# Mutating a minibinder against the co-chaperone HscB

The target is HscB from Paraglaciecola, a co-chaperone from a family involved in iron-sulfur cluster assembly. The site is a helical face that mixes hydrophobic and charged side chains, together with the loop leading into it and part of a nearby helix.

Target sequence: MNYFELFKIPVSFDVDLSVLPQTYQQLQRLTHPDKFASGSEQQKLVALQKNAQVNEAYSVLKSPLSRAEYLLSLRGIDLQHEQQTIKDTAFLMQQMEWREELAEIDEQADPLSALSTLELEIQQSVKNDLARLREYLESEQLDANEKAADIIRQLKFLYKMLTEIELKEDSLSDF

Starting binder: MKTEEKKKILEEFKEYVEELYKKSGDDDEVEFIAYIFRSVKDSDDFSPEFLRRIARWFKRRLRRR

Predicted structure:
């Protein structure tokens, strides 16, 4: 039983994030160890295992990146242990340039403004990549899954950079 | 000559990746640099100029740590 089936939703990149937490809460109530407090030790163990599965499934399904990675795993593509790389020179150069800009942020005339501009550029790249990712995950083209995997690898770097920017932004806000 | 130059650059990258991992552990820049290393190792599509730019960038990042 995959995580989509556990949540009784279609196997798809598109997930209704306004409904997903409600399903999670319902599954949590049904599998919570408190419901089995008077049960056998075996019943308590099964409940704990099911509750852990529900928590993992929610964690995977609620994030577009982990959701896409999970979808590819259901299709037989394991990105965690794959050493395959992308020959995307443009992405590598853009990443290097953005990382240099972030490293020099404190030297700018207005560091918070420069940081906001950088964040917007990266957010636009994420938005574009997510749109392409959806298109490839829904495509029946022969190489669509491999192209989706390439986008997932790029998105991982972009999201991590956004996290670093958020931390820097908090640091510079002096609160 | 180009193959020998690429080999020299790759050995330099390997040393920097190992040193950075030792200093920083598991962070996103280490992961990105490791990704660059694998991409360069497995492909002949990168020019010597691009490889030297990556090497200079990597040395610069390592010094900032």

Nothing here is measured in a lab: the structures are computed, and each effect is judged from the predicted interface. Mutations always refer to the 65-residue binder, and every residue numbered above 65 is the target's. Each variant is compared with the parent sequence, meaning the best design up to that point.

## Helix 2 and the charged edges

The first variant combines E31V, F32K and R38H in helix 2. In the parent, Glu31 forms a salt bridge with target Lys160, Phe32 lies against Leu92, Gln95, Met96, Arg99 and Phe157, and Arg38 grazes Gln83 and Thr85. Binding is predicted to be much weaker, and the binder cannot be placed reliably. Putting a charge on a largely hydrophobic patch is a plausible cause, though the three effects cannot be separated.

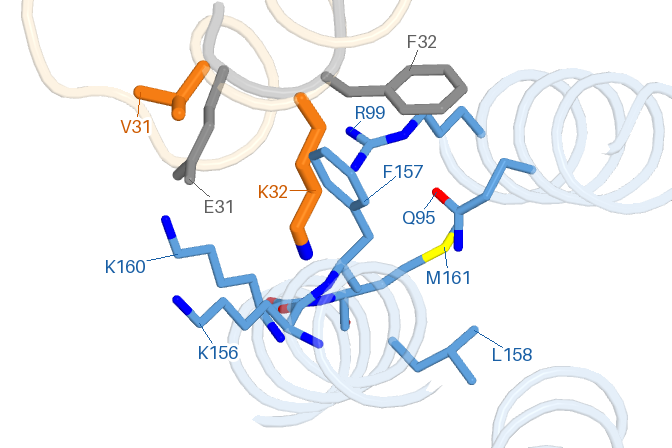
F32K and E31V, with the variant laid onto the earlier pose near target Arg99, Phe157 and Lys160; old side chains are gray, new ones orange and target residues blue. Dashes in these pictures mark polar contacts in a single prediction; a bond that most other predictions lack is treated as absent in the text.

Next come D28Q in helix 2, F46N in the following loop and R53K in helix 3. Asp28 pairs with target Arg99, touches Lys160 and sits near the like-charged Glu164. Phe46 touches Leu92, while Arg53 rests on Met93 and pairs with Glu97. Together the mutations are predicted to be harmless. Gln28 now meets Glu164, Asn46 has no stable partner and Lys53 keeps only Met93. Helix 2 loses some contacts through Glu31 and Phe32 but gains others through Tyr35, Ile36 and Ser39, which may even things out.

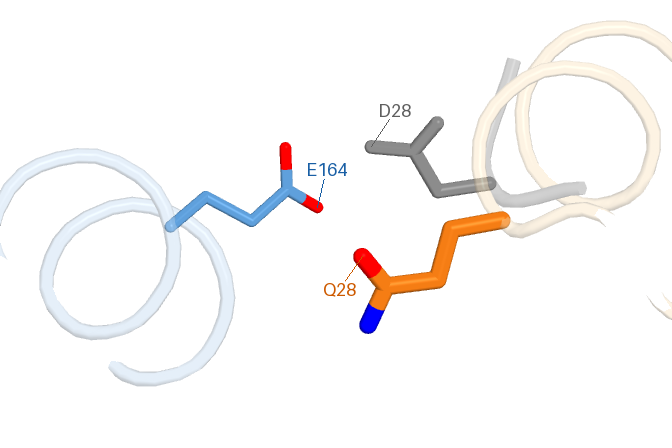
D28Q beside target Glu164, with the old binder laid onto the new pose.

R53K alone changes the residue spanning target Met93 and Glu97. Predicted binding stays about the same. Lysine still reaches Met93 but drops the salt bridge, suggesting that this ion pair contributes little here.

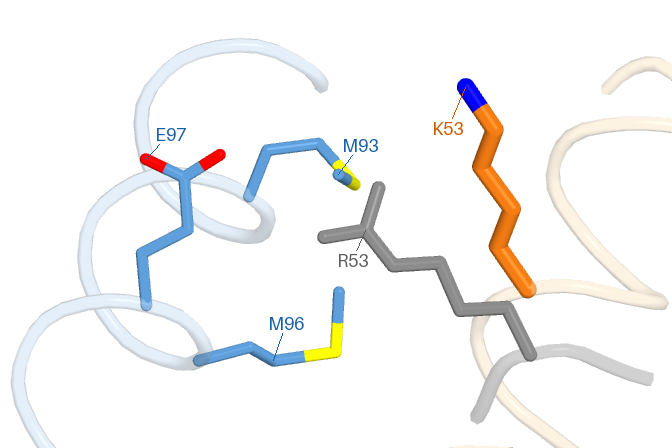
R53K with target Met93, Met96 and Glu97.

## Along the target's central helix

W57T replaces a helix 3 tryptophan that covers target Met96, Arg99 and Glu100 and hydrogen-bonds to Glu100 and the Met96 backbone. This variant is predicted to bind more weakly, with no dependable pose. Threonine is probably too small to cover the surface that the ring does.

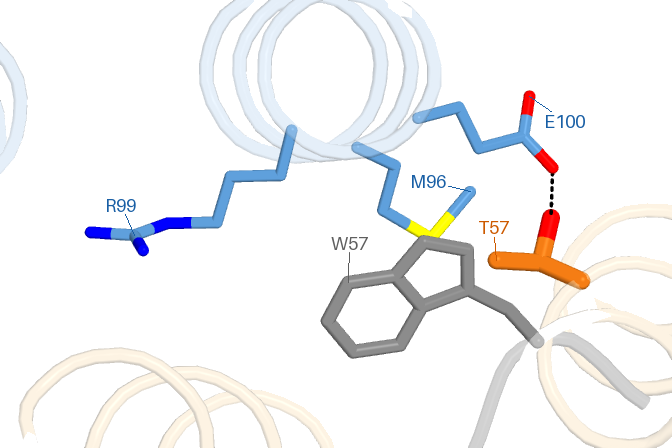
W57T with target Met96, Arg99 and Glu100.

I36W enlarges a helix 2 residue that only brushes target Leu92. The mutation is predicted to be harmful, and the binding arrangement becomes uncertain. There may be no room for so bulky a ring, although the contacts cannot confirm a clash.

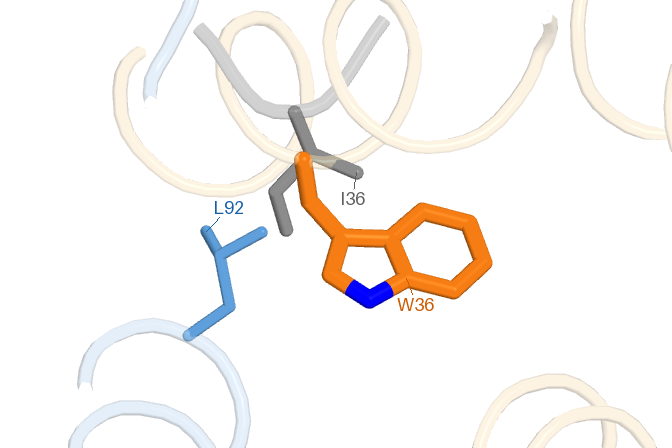
I36W next to target Leu92.

F50Q puts an amide in place of a helix 3 ring that touches target Thr89, Leu92 and Met93. It is predicted to strengthen binding. Gln50 keeps the Met93 contact and hydrogen-bonds to Thr89, and binder Ile54 now reaches Met93 too. A flexible polar side chain may let the helix settle better here. F50Q is carried forward, the only change so far to the parent sequence.

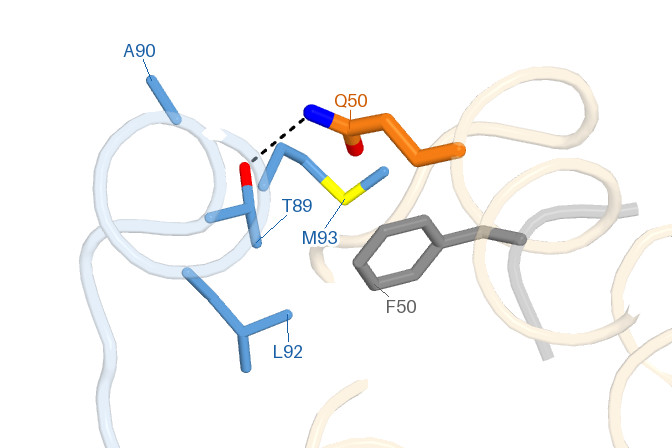
F50Q among target Thr89, Ala90, Leu92 and Met93.

## The polar rim

R64H, near the end of helix 3, replaces an arginine paired with target Glu100 and Glu104. The prediction shows no real change in binding. His64 makes no lasting contact, so those salt bridges seem dispensable, as solvent-exposed ones often are.

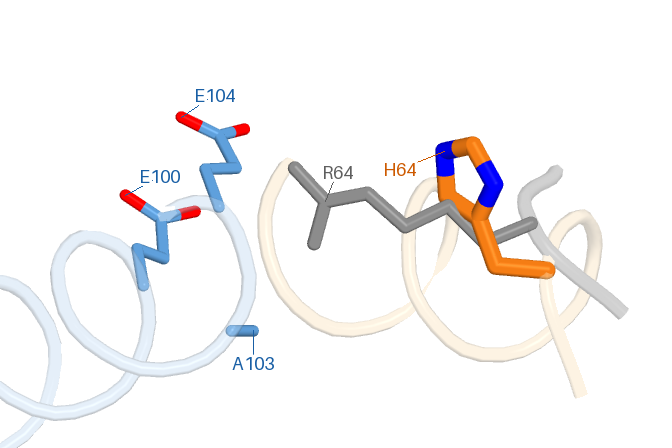
R64H with target Glu100, Ala103 and Glu104.

Q50E turns the glutamine that touches target Thr89 and Met93 into an acid. This is predicted to be harmless. Glu50 stays on Met93 without the Thr89 hydrogen bond, so that bond is unlikely to be the whole explanation for the gain from F50Q.

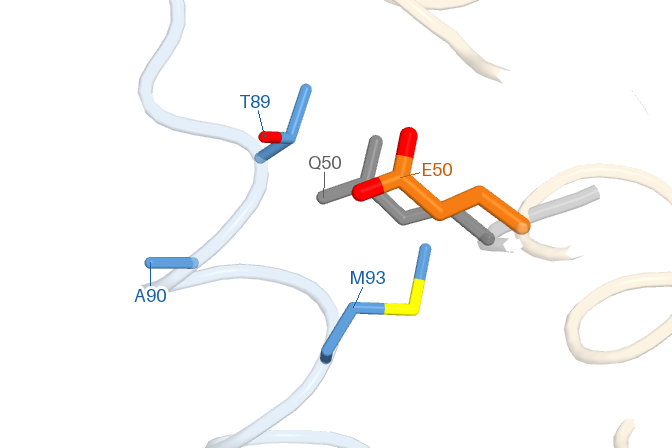
Q50E with target Thr89, Ala90 and Met93.

E31D shortens the helix 2 acid that pairs with target Lys160. The variant is predicted to bind about as well as its parent. Asp31 loses the bridge and only skims Phe157, while binder Asp28 regains its bridge to Arg99, perhaps in compensation.

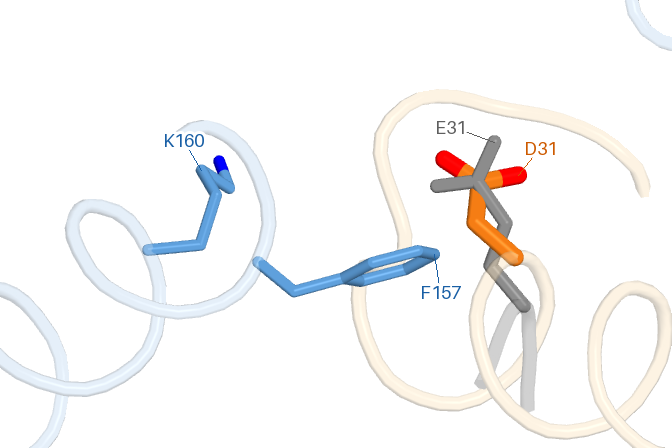
E31D near target Phe157 and Lys160.

R53A removes most of the side chain that contacts target Met93 and Glu97. Predicted binding is essentially unchanged. Ala53 hardly reaches Met93 and Met96, which implies that this parent does not depend on the arginine. None of these rim mutations is kept.

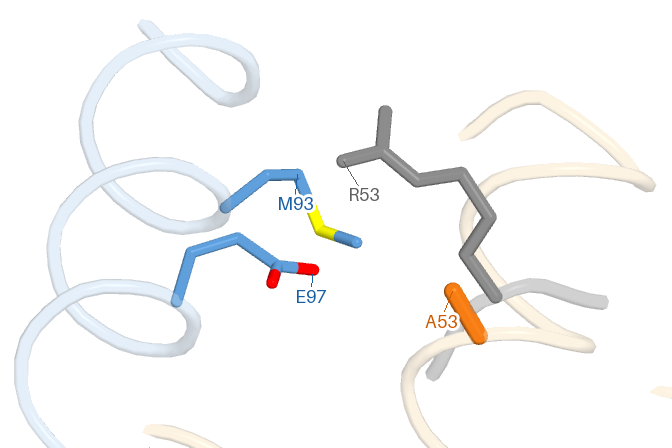
R53A with target Met93 and Glu97.

## Around target Phe157 and the loop

F32V trims the helix 2 ring that, in this parent, lies against target Gln95, Met96, Arg99 and Phe157. It is predicted to weaken binding. Val32 retains only Arg99, so a short hydrophobic side chain apparently cannot span the patch.

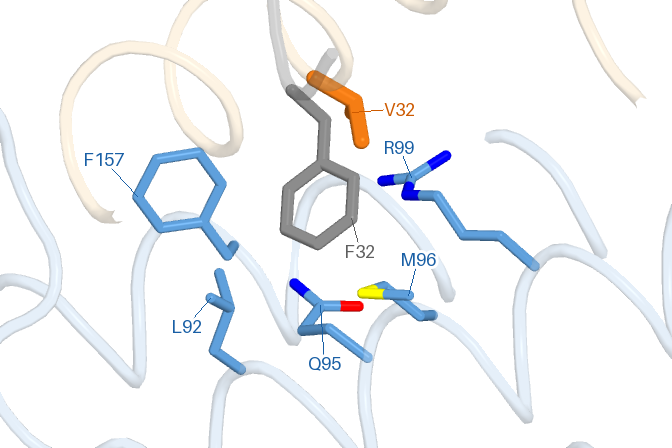
F32V among target Leu92, Gln95, Met96, Arg99 and Phe157.

One helical turn along, Y35E replaces a tyrosine resting on target Gln84, Ile86 and Phe157. This variant is predicted to bind more tightly. Glu35 still touches Ile86 and Phe157 and hydrogen-bonds to the Ile86 backbone. A carboxylate is a good acceptor for exposed backbone NH groups, which may be why it suits this loop. Elsewhere, binder Asp42 gains a hydrogen bond to Thr85 and Asp28 pairs with Arg99, while Gln50 loses its bond to Thr89. The parent sequence now carries Y35E and F50Q.

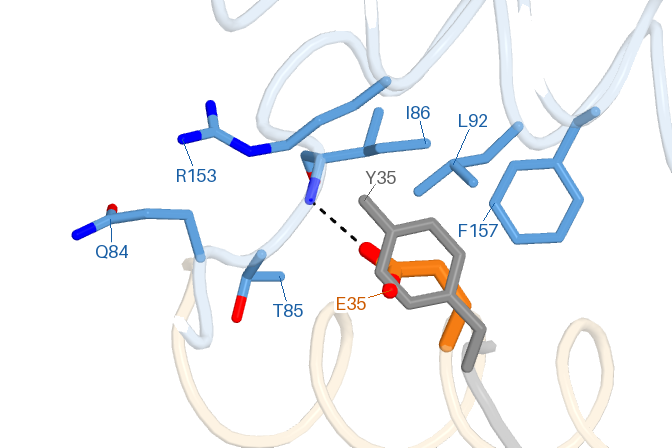
Y35E with target Gln84, Thr85, Ile86 and Phe157.

## The target's methionines and their neighbors

K6E, D42E and W57Y arrive together. Lys6 in helix 1 has no regular target contact, Asp42 in helix 2 bonds to Thr85, and Trp57 lies on Met96 and Glu100, hydrogen-bonding to the latter. The combination is predicted to be neutral and is not kept. Glu6 stays off the target, Glu42 preserves the Thr85 bond, and Tyr57 covers the same two residues without the hydrogen bond. The ring may matter more than the bond.

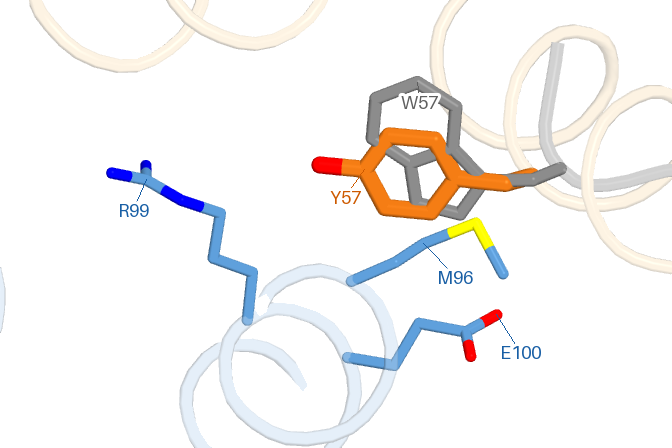
W57Y with target Met96, Arg99 and Glu100.

W57K swaps that same tryptophan, on target Met96 and Glu100, for a flexible cation. Binding is predicted to weaken sharply, and no trustworthy pose emerges. Although the target has acids nearby, a positive charge seems to be no substitute for a broad aromatic face.

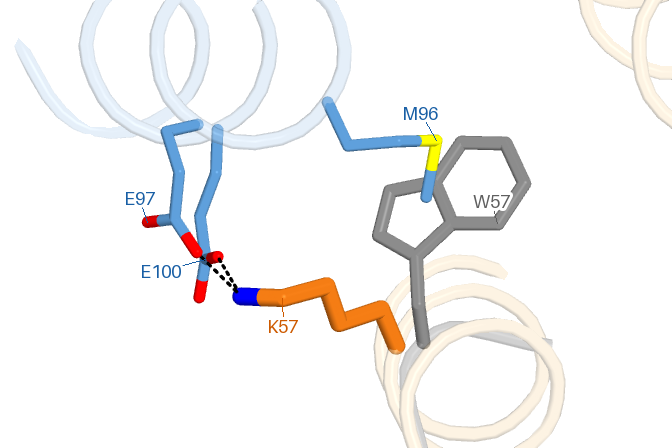
W57K near target Met96, Glu97 and Glu100.

F46Y adds a hydroxyl to the binder loop residue that now touches target Thr89. It is predicted to make little difference. Tyr46 reaches both Thr89 and Met93, but binder Ser39 loses its hydrogen bond to the Ile86 backbone, possibly an even trade.

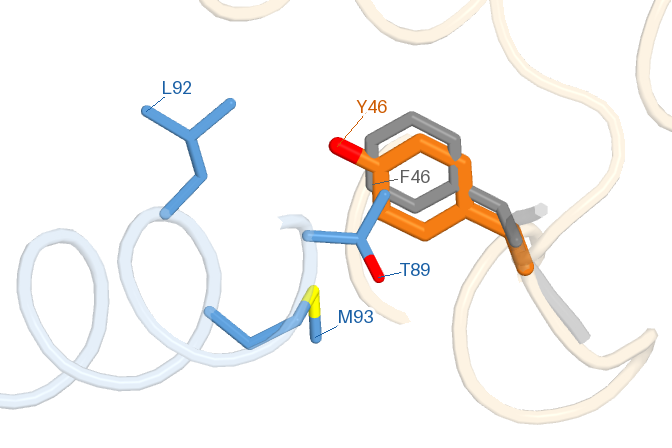
F46Y with target Thr89, Leu92 and Met93.

R53S puts a small polar residue where arginine contacts target Met93 and Glu97. The mutation is predicted to be harmful. Ser53 only grazes Met93 and Met96, but the same is true of the tolerated alanine, so those contacts do not explain the result. Serine's lower helix propensity or the changed parent could matter. Helix 2 contacts also shift: Glu35 pairs with target Arg153, Arg38 approaches that same positive charge, and Asp42 loses its bond to Thr85.

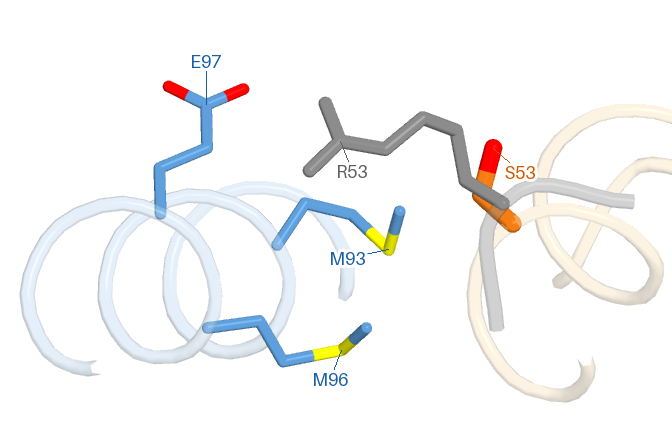
R53S with target Met93, Met96 and Glu97.

F32V returns on the parent containing Glu35, where Phe32 touches target Leu92, Gln95, Met96, Arg99 and Phe157. The variant is predicted to bind far more weakly. Val32 holds on to just Arg99 and Phe157, and the links from Asp28 to Arg99 and Asp42 to Thr85 disappear. In both backgrounds, the reach of the phenyl ring appears important.

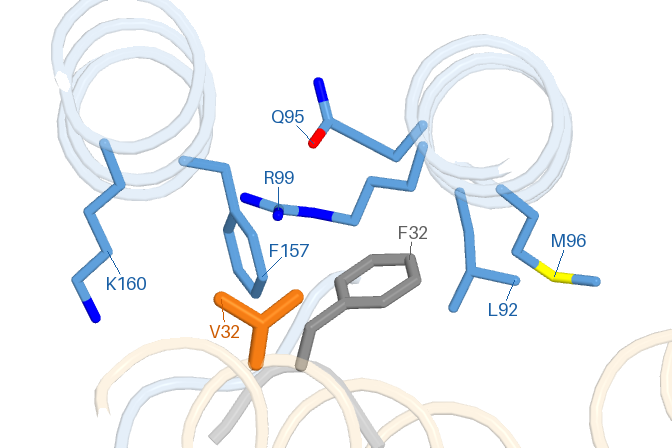
F32V with target Leu92, Gln95, Met96, Arg99, Phe157 and Lys160.

Another variant combines S39A, S43T and W57Y. Ser39 in helix 2 hydrogen-bonds to the target's Ile86 backbone, Ser43 in the loop has no consistent partner, and Trp57 sits on Met96 and Glu100. The set is predicted to strengthen binding and is carried forward. Ala39 lightly touches Thr85, Ile86 and Leu92, Thr43 still has no stable contact, and Tyr57 covers Met96, Arg99 and Glu100. Binder Arg53 switches from Glu97 to Glu100, which Arg64 releases. Alanine may stabilize helix 2 and tyrosine may fit well, but no single mutation can take the credit.

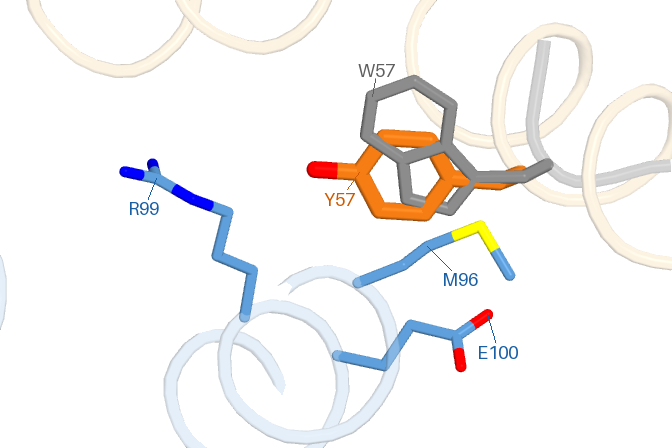
W57Y against target Met96, Arg99 and Glu100.

## The whole interface

That last variant is the best design overall. It carries Y35E, S39A, S43T, F50Q and W57Y, has a confidently modelled interface, and is predicted to bind far more tightly than the starting binder.

Final binder: MKTEEKKKILEEFKEYVEELYKKSGDDDEVEFIAEIFRAVKDTDDFSPEQLRRIARYFKRRLRRR

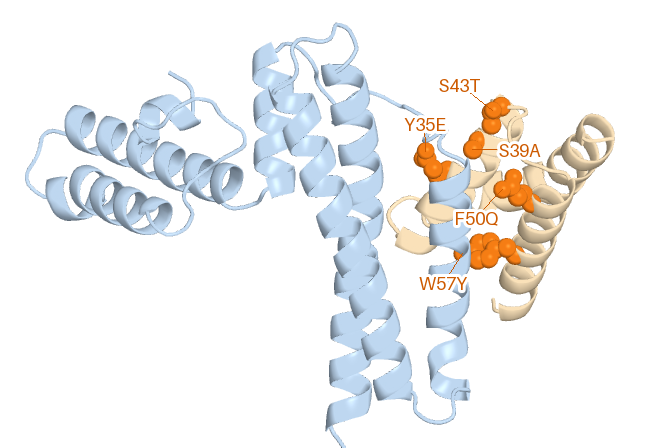
The final complex, with the target pale blue, the binder pale orange and side chains that differ from the start as orange spheres.

For this face of HscB, the predictions favor two aromatic anchors on the binder. One is phenylalanine at 32, spanning target Gln95, Met96, Arg99 and Phe157. The other is tyrosine or tryptophan at 57, over Met96 and Glu100. Binder Ile54 and Phe46 add cover on the methionines. Toward the target's loop, the predictions prefer polar residues to the original rings: glutamate at 35 against the Ile86 backbone, and glutamine or glutamate at 50 beside Met93.

Complementary charges line the edges, with binder Asp28, Glu29 and Glu31 facing target Arg99 and Lys160, and binder Arg53 and Arg60 facing Glu100. The salt bridges from 31, 53 and 64 can each be lost at little predicted cost. What the predictions argue against is a small or positively charged residue at either anchor, tryptophan at 36 and serine at 53.